Side-chain replacements in a minibinder against a Stage 0 sporulation protein A homolog

The starting design is a 90-residue minibinder modelled against a bacterial Stage 0 sporulation protein A homolog.

Starting design: NSKKEKRKKLKRKLQKIMEKQANKKLDKFFKKNKITDPELQSLLREVGMSPAIVLFNEAVPDDEDTGPRAFLIKKIYLKKLKKALKKHDQ

Target: MFIDRVKNGVECIEQIEKQPTDYYSLILMNIQMPILDSYYTTQKIRRMNDPIRSHIPIIAMTANAFAEDKKKALEFRMNDHIAKPIDMNIVIQVLKKYI

The two are predicted to dock like this:
């Protein structure tokens, strides 16, 4: 298995801390309402002492492509976003950008 | 209670139909775009179903319906993922 799936921010943090510092190279994160857990999770990652972990690219997958969601993602230092409804060509383009 | 149970059953039935339709479209997309890597297909299926599931959950709330919150892509997969996406460009 090359992709690990987590169901919440606590699992996300635990999984990153459990593994070696360069084990994960990219995170796709679902942002839903209420969105506080995703932003708190991102902030926790960015504050990790290891610069490889703290700089892991995080791509937000937002329910809608609205300015409010994009503004929040940038405020919490996410790197990019994919708006729903999902266009698979856009998902592939964004993946290519960060791998 | 009975109303909640009927609503929950309807939600599951509709979700199954939406998933089946989404999977049919994704199968055509994978074939057309030569996406053959099973791990990439699995990721794209889960991502591709999220819009339908999110809109559905907003209309018909249910405690059980959240899929994965995040996908953590391993460094060891990057070479294989790049190769799989290179086929898409061609």

The binder's strand, residues 70 to 74, pairs through backbone hydrogen bonds with the target segments around D4 and L28. The preceding loop lies by target K7 and N30. Binder helix 1 rests on target M88 and I92, helix 2 spans target I3, L28 and I86, and helix 3 reaches from target F2 to I99.

All structures here, and all verdicts on whether binding rises, falls or holds, come from computation rather than measurement. Each step makes replacements in the parent sequence, the best binder so far.

1. What do R69→D in the loop and F71→H in the strand do? Result: The variant is predicted to bind far more weakly and is set aside. In the parent sequence, R69 forms a salt bridge with target D37, and F71 lies against target I3, R5, L28 and M61. The variant cannot be placed reliably. An acid near target D37 and a polar ring in a greasy site are both plausible causes.

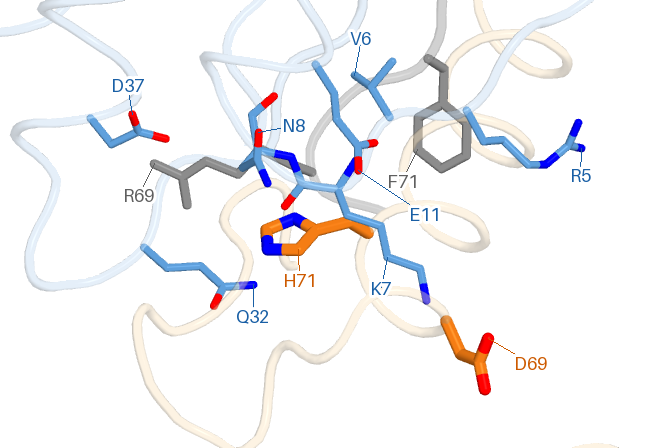
R69→D and F71→H laid onto the parent pose, with old side chains gray, new ones orange and target residues, including R5, K7 and D37, blue. Here and below, any dashes link polar atoms that lie close in one sampled model; some don't hold up in repeat predictions, and the text doesn't count them.

2. How about F71→R in the strand with H88→S in helix 3? Result: This pair is expected to hurt badly, so the parent sequence stays. No dependable pose emerges. Arginine would bring charge to the patch around target L28, and serine may be too short to reach target I92 as histidine does.

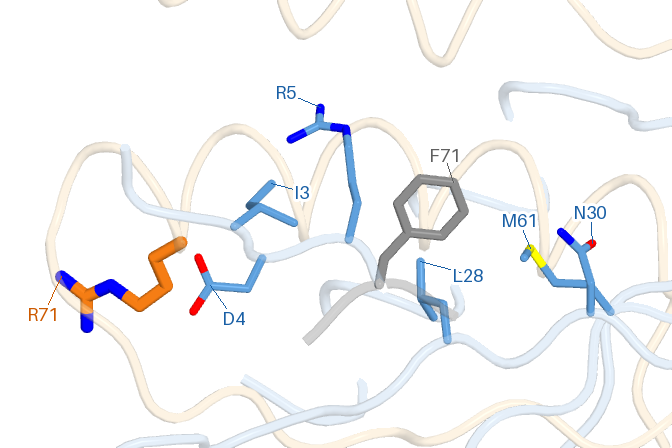
F71→R laid onto the parent pose, near target I3, R5, L28 and M61.

3. What if the strand takes F71→L and I73→V? Result: The variant underperforms in silico and is dropped. Binder L71 keeps target I3, R5 and L28 but loses M61, while V73 keeps target L26 but loses I3. The strand stays paired, although helix 2 loses hydrogen bonds to target F2 and R5. Thinner packing may contribute, but neither replacement can be blamed alone.

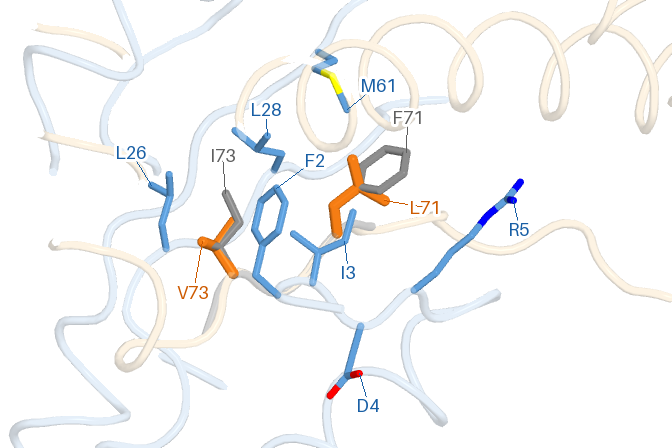
F71→L and I73→V among target I3, L26, L28 and M61.

4. What follows from A70→L and L72→R, also in the strand? Result: Binding is predicted to weaken, and the parent sequence stands. The pose shifts: binder L70 takes over the old place of L72 by target D4, Q15, Y24 and I27, while R72 pairs with target F2. The strand thus slips by two residues, perhaps because this keeps a leucine, rather than a charge, against target Y24 and I27.

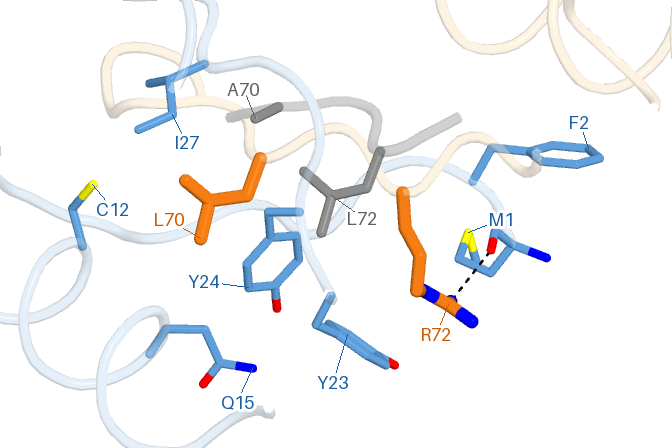
A70→L and L72→R near target F2, Q15, Y24 and I27, with the old binder laid onto the new pose.

5. How does L43→W in helix 2 fare with F71→K in the strand? Result: It underperforms heavily in silico and is not kept. Both original side chains touch target I3 and L28, and the variant has no trustworthy pose. Tryptophan could crowd this nonpolar surface, and lysine would have to shed water to lie on it.

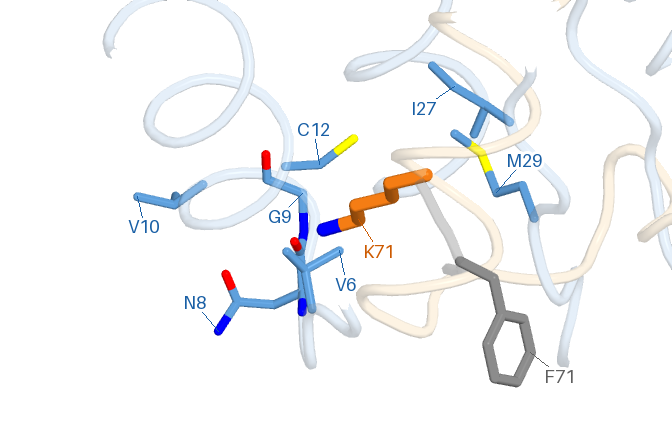
F71→K laid onto the parent pose, with target V6, C12, I27 and M29.

6. What happens with E46→D in helix 2 and K74→L in the strand? Result: Much weaker binding is predicted, leaving the parent sequence in place. Binder E46 originally forms a salt bridge with target R5, while K74 forms one with target D4 and hydrogen-bonds to Y23. The new pose is uncertain, but a shorter acid may not reach, and leucine cannot make lysine's side-chain bonds.

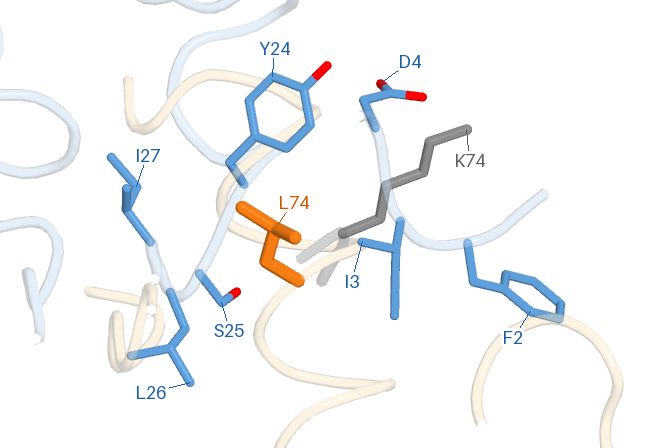
K74→L laid onto the parent pose, near target F2, D4 and Y24.

7. What about V47→I in helix 2 and K82→I in helix 3? Result: The pair is expected to help, and both enter the parent sequence. Binder residue 47 moves from target M61 and I86 to I3 and L28, while residue 82 stays on target I99. Binder L43 and L44 gain target F2 and I92, respectively. The extra carbon at 47 may seat helix 2 better, though its effect is not isolated.

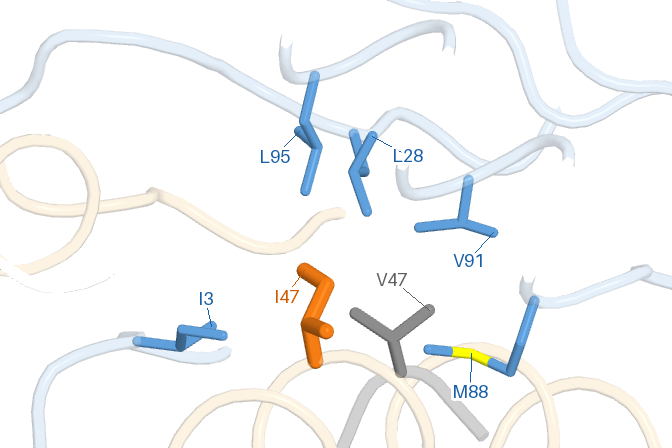
V47→I near target I3, L28 and V91, with the old binder laid onto the new pose.

8. What comes of P51→I in helix 2 and R69→Q in the loop? Result: This variant is predicted to bind more tightly and becomes the parent sequence. Where proline meets only target I86, isoleucine also reaches L28, M61 and V91. Binder Q69 keeps its backbone pairing and adds hydrogen bonds to target N30 and Q32. Fuller hydrophobic packing, a helix relieved of proline and the new polar bonds could all contribute.

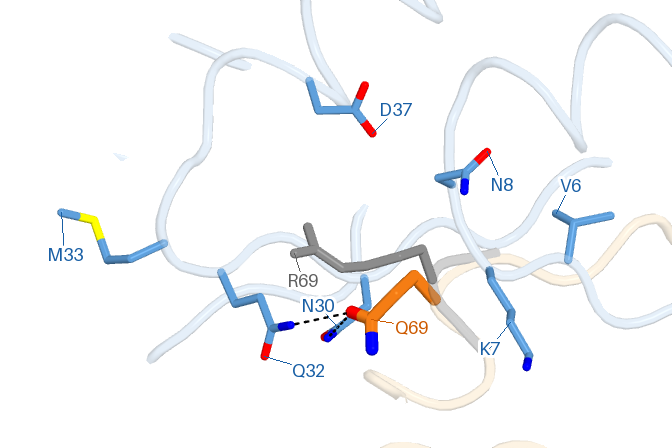
R69→Q beside target K7, N30, Q32 and D37.

9. How do Q69→F in the loop and K80→L in helix 3 compare? Result: Predicted binding is about the same, and neither is adopted. Binder F69 trades glutamine's side-chain hydrogen bonds for a broad surface including target V6, C12 and M29, and L80 stays on target F2. Meanwhile binder I51 loses target L28 and M61, which may offset any gain.

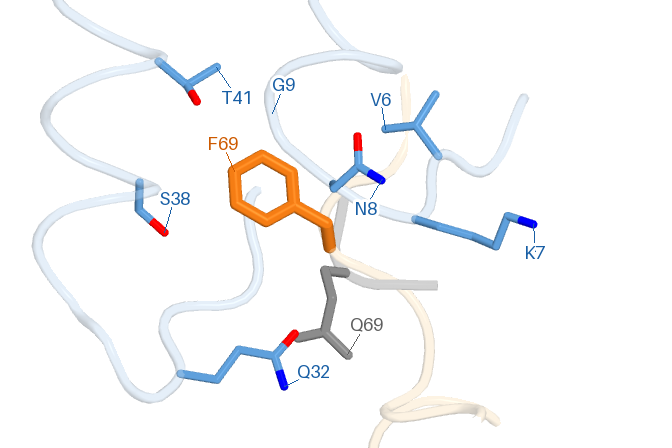
Q69→F with target V6, K7, G9, S38 and T41.

10. What is the effect of I73→V in the strand with K80→N in helix 3? Result: The variant ties in silico, so the parent sequence continues. Valine preserves the backbone bonds to target S25 and L26 and the packing on L26. Binder N80 only grazes target F2, where lysine rests against it. In this setting, neither longer side chain seems essential.

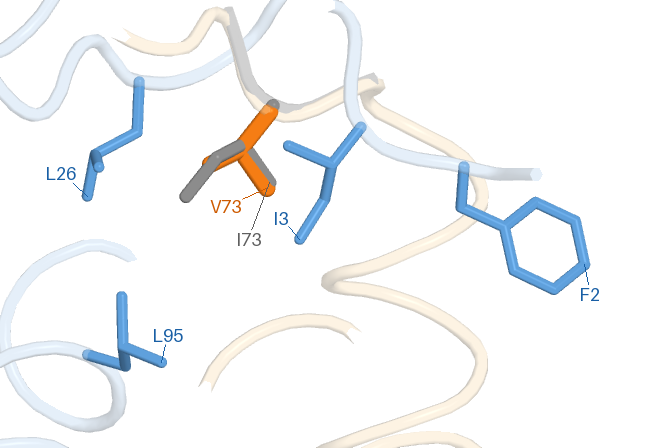
I73→V near target F2, I3, L26 and L95.

11. What if helix 1 takes F29→Y and helix 3 takes L78→Q? Result: Little change in binding is expected, and both are left out. Tyrosine adds a hydrogen bond to target N89 but leaves I92. Glutamine exchanges packing on target S25 for hydrogen bonds to it and to the backbone of L95 and Y98. Such bonds may only repay the cost of taking polar groups out of water.

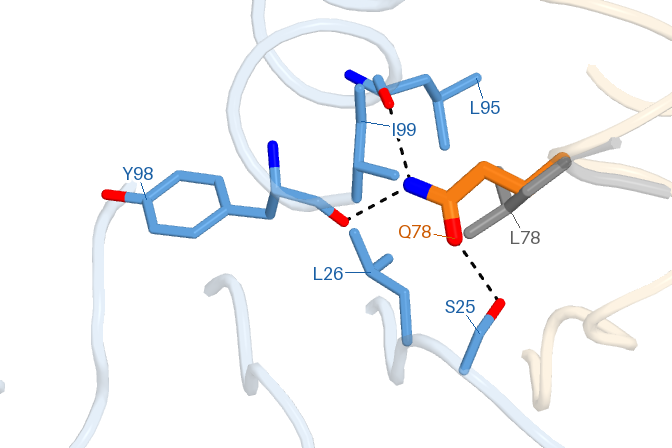
L78→Q beside target S25, L95 and Y98.

12. Where do L55→I in helix 2 and Q69→G in the loop lead? Result: Computed binding holds roughly level, and the parent sequence is retained. Binder residue 55 leaves target K84 and merely brushes I86, while glycine keeps only the backbone pairing with target N30. Glutamine's side chain appears dispensable, although a new salt bridge from binder E64 to target K7 may compensate.

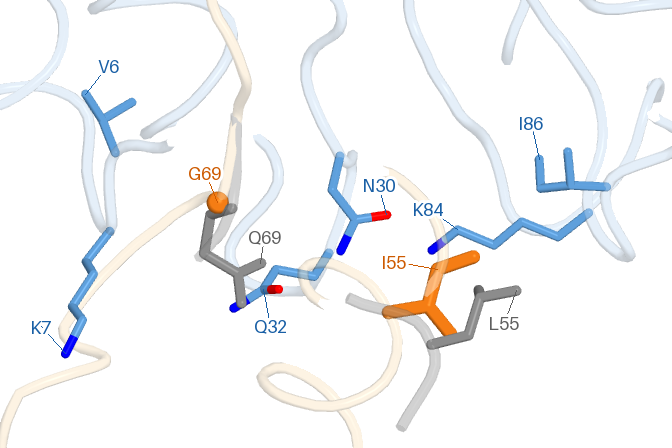
Q69→G and L55→I with target K7, N30, K84 and I86.

13. What do F71→I in the strand and I82→K in helix 3 bring? Result: The variant outperforms in silico and is the new parent sequence. Binder I71 keeps its backbone bond and packing with target L28 but gives up I3 and R5. The restored K82 still touches target I99, and binder I47 regains target L28. A β-branched residue may suit the strand, and lysine may suit a partly exposed site, but the contacts alone do not explain the gain.

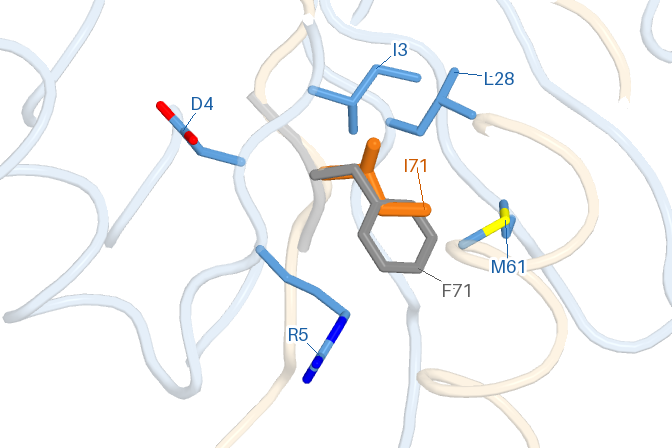
F71→I among target I3, R5, L28 and M61.

14. How about L26→V in helix 1 and E64→D in the loop? Result: The pair is expected neither to help nor to hurt, and is not carried forward. The shorter valine loses steady contact with target M88, and aspartate gives up the salt bridge to target K7. Both contacts probably contribute little.

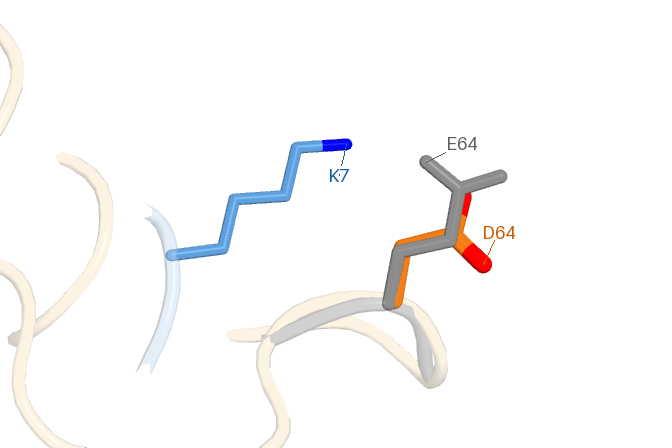
E64→D beside target K7.

15. What happens with I73→R in the strand and L78→E in helix 3? Result: Predicted binding stays much the same, so the parent sequence remains. Arginine keeps the strand pairing and target L26, loses L28, and hydrogen-bonds to the backbone of target L95 and Y98. Glutamate retains target S25 and I99 but not L26. Charge may be tolerated because the carbon stems still pack while the tips find polar partners or water.

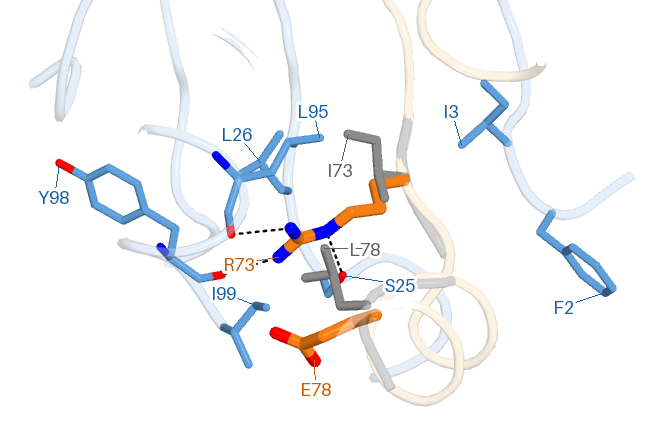
I73→R and L78→E near target S25, L26, L95, Y98 and I99.

16. What follows from L26→R in helix 1 and S50→R in helix 2? Result: The variant roughly matches the parent sequence in silico and does not displace it. Binder R26 lies on target M88 as leucine does. Binder R50 packs against target I3 and bonds to its backbone, where serine hardly reaches. Lost packing between binder I47 and target L28 may help cancel that gain.

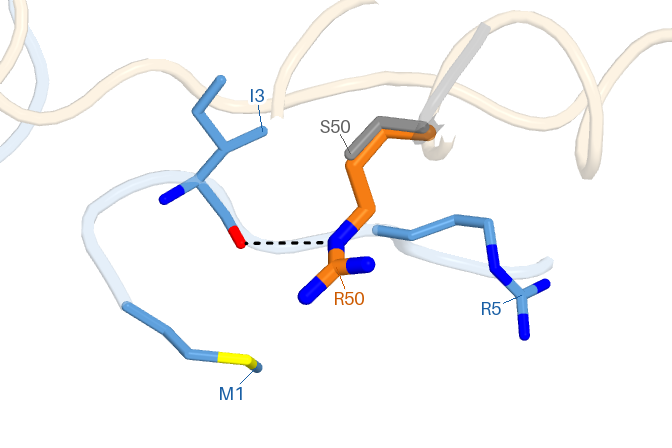
S50→R with target M1, I3 and R5.

The best design overall comes from step 13. It carries V47→I, P51→I, R69→Q and F71→I, has a confidently modelled interface, and is predicted to bind far more tightly than the start.

Final design: NSKKEKRKKLKRKLQKIMEKQANKKLDKFFKKNKITDPELQSLLREIGMSIAIVLFNEAVPDDEDTGPQAILIKKIYLKKLKKALKKHDQ

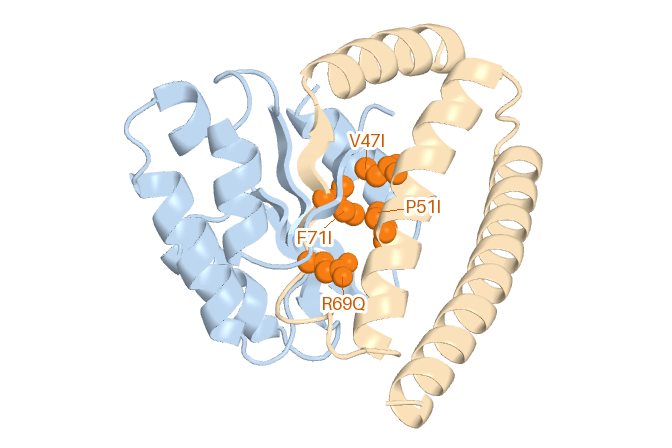
The whole final complex, with the target pale blue, the binder pale orange and side chains that differ from the start as orange spheres.

What does this target want from a binder? The predictions favor a strand at binder positions 70 to 74 that stays paired with the target backbone, flanked by hydrophobic packing from helix 2. Because replacements come in pairs, individual preferences are inferences. Isoleucines at binder 47, 51 and 71 suit the patch around target L28. Being nonpolar may not suffice at 71, since the leucine variant underperforms. The best design also keeps a small A70, a nonpolar L72 against target Y24 and I27, and long, hydrogen-bonding E46 and K74 near target F2.

Binder positions 26, 64, 73, 78 and 80 appear more forgiving, and 69 accepts glutamine, phenylalanine or glycine, so added contacts there need not tighten predicted binding. The predictions argue against charged or polar residues at 71 and against combining a bulky 70 with a charged 72. They also suggest caution with aspartate at 69, tryptophan at 43, and shortening E46 while removing the charge of K74.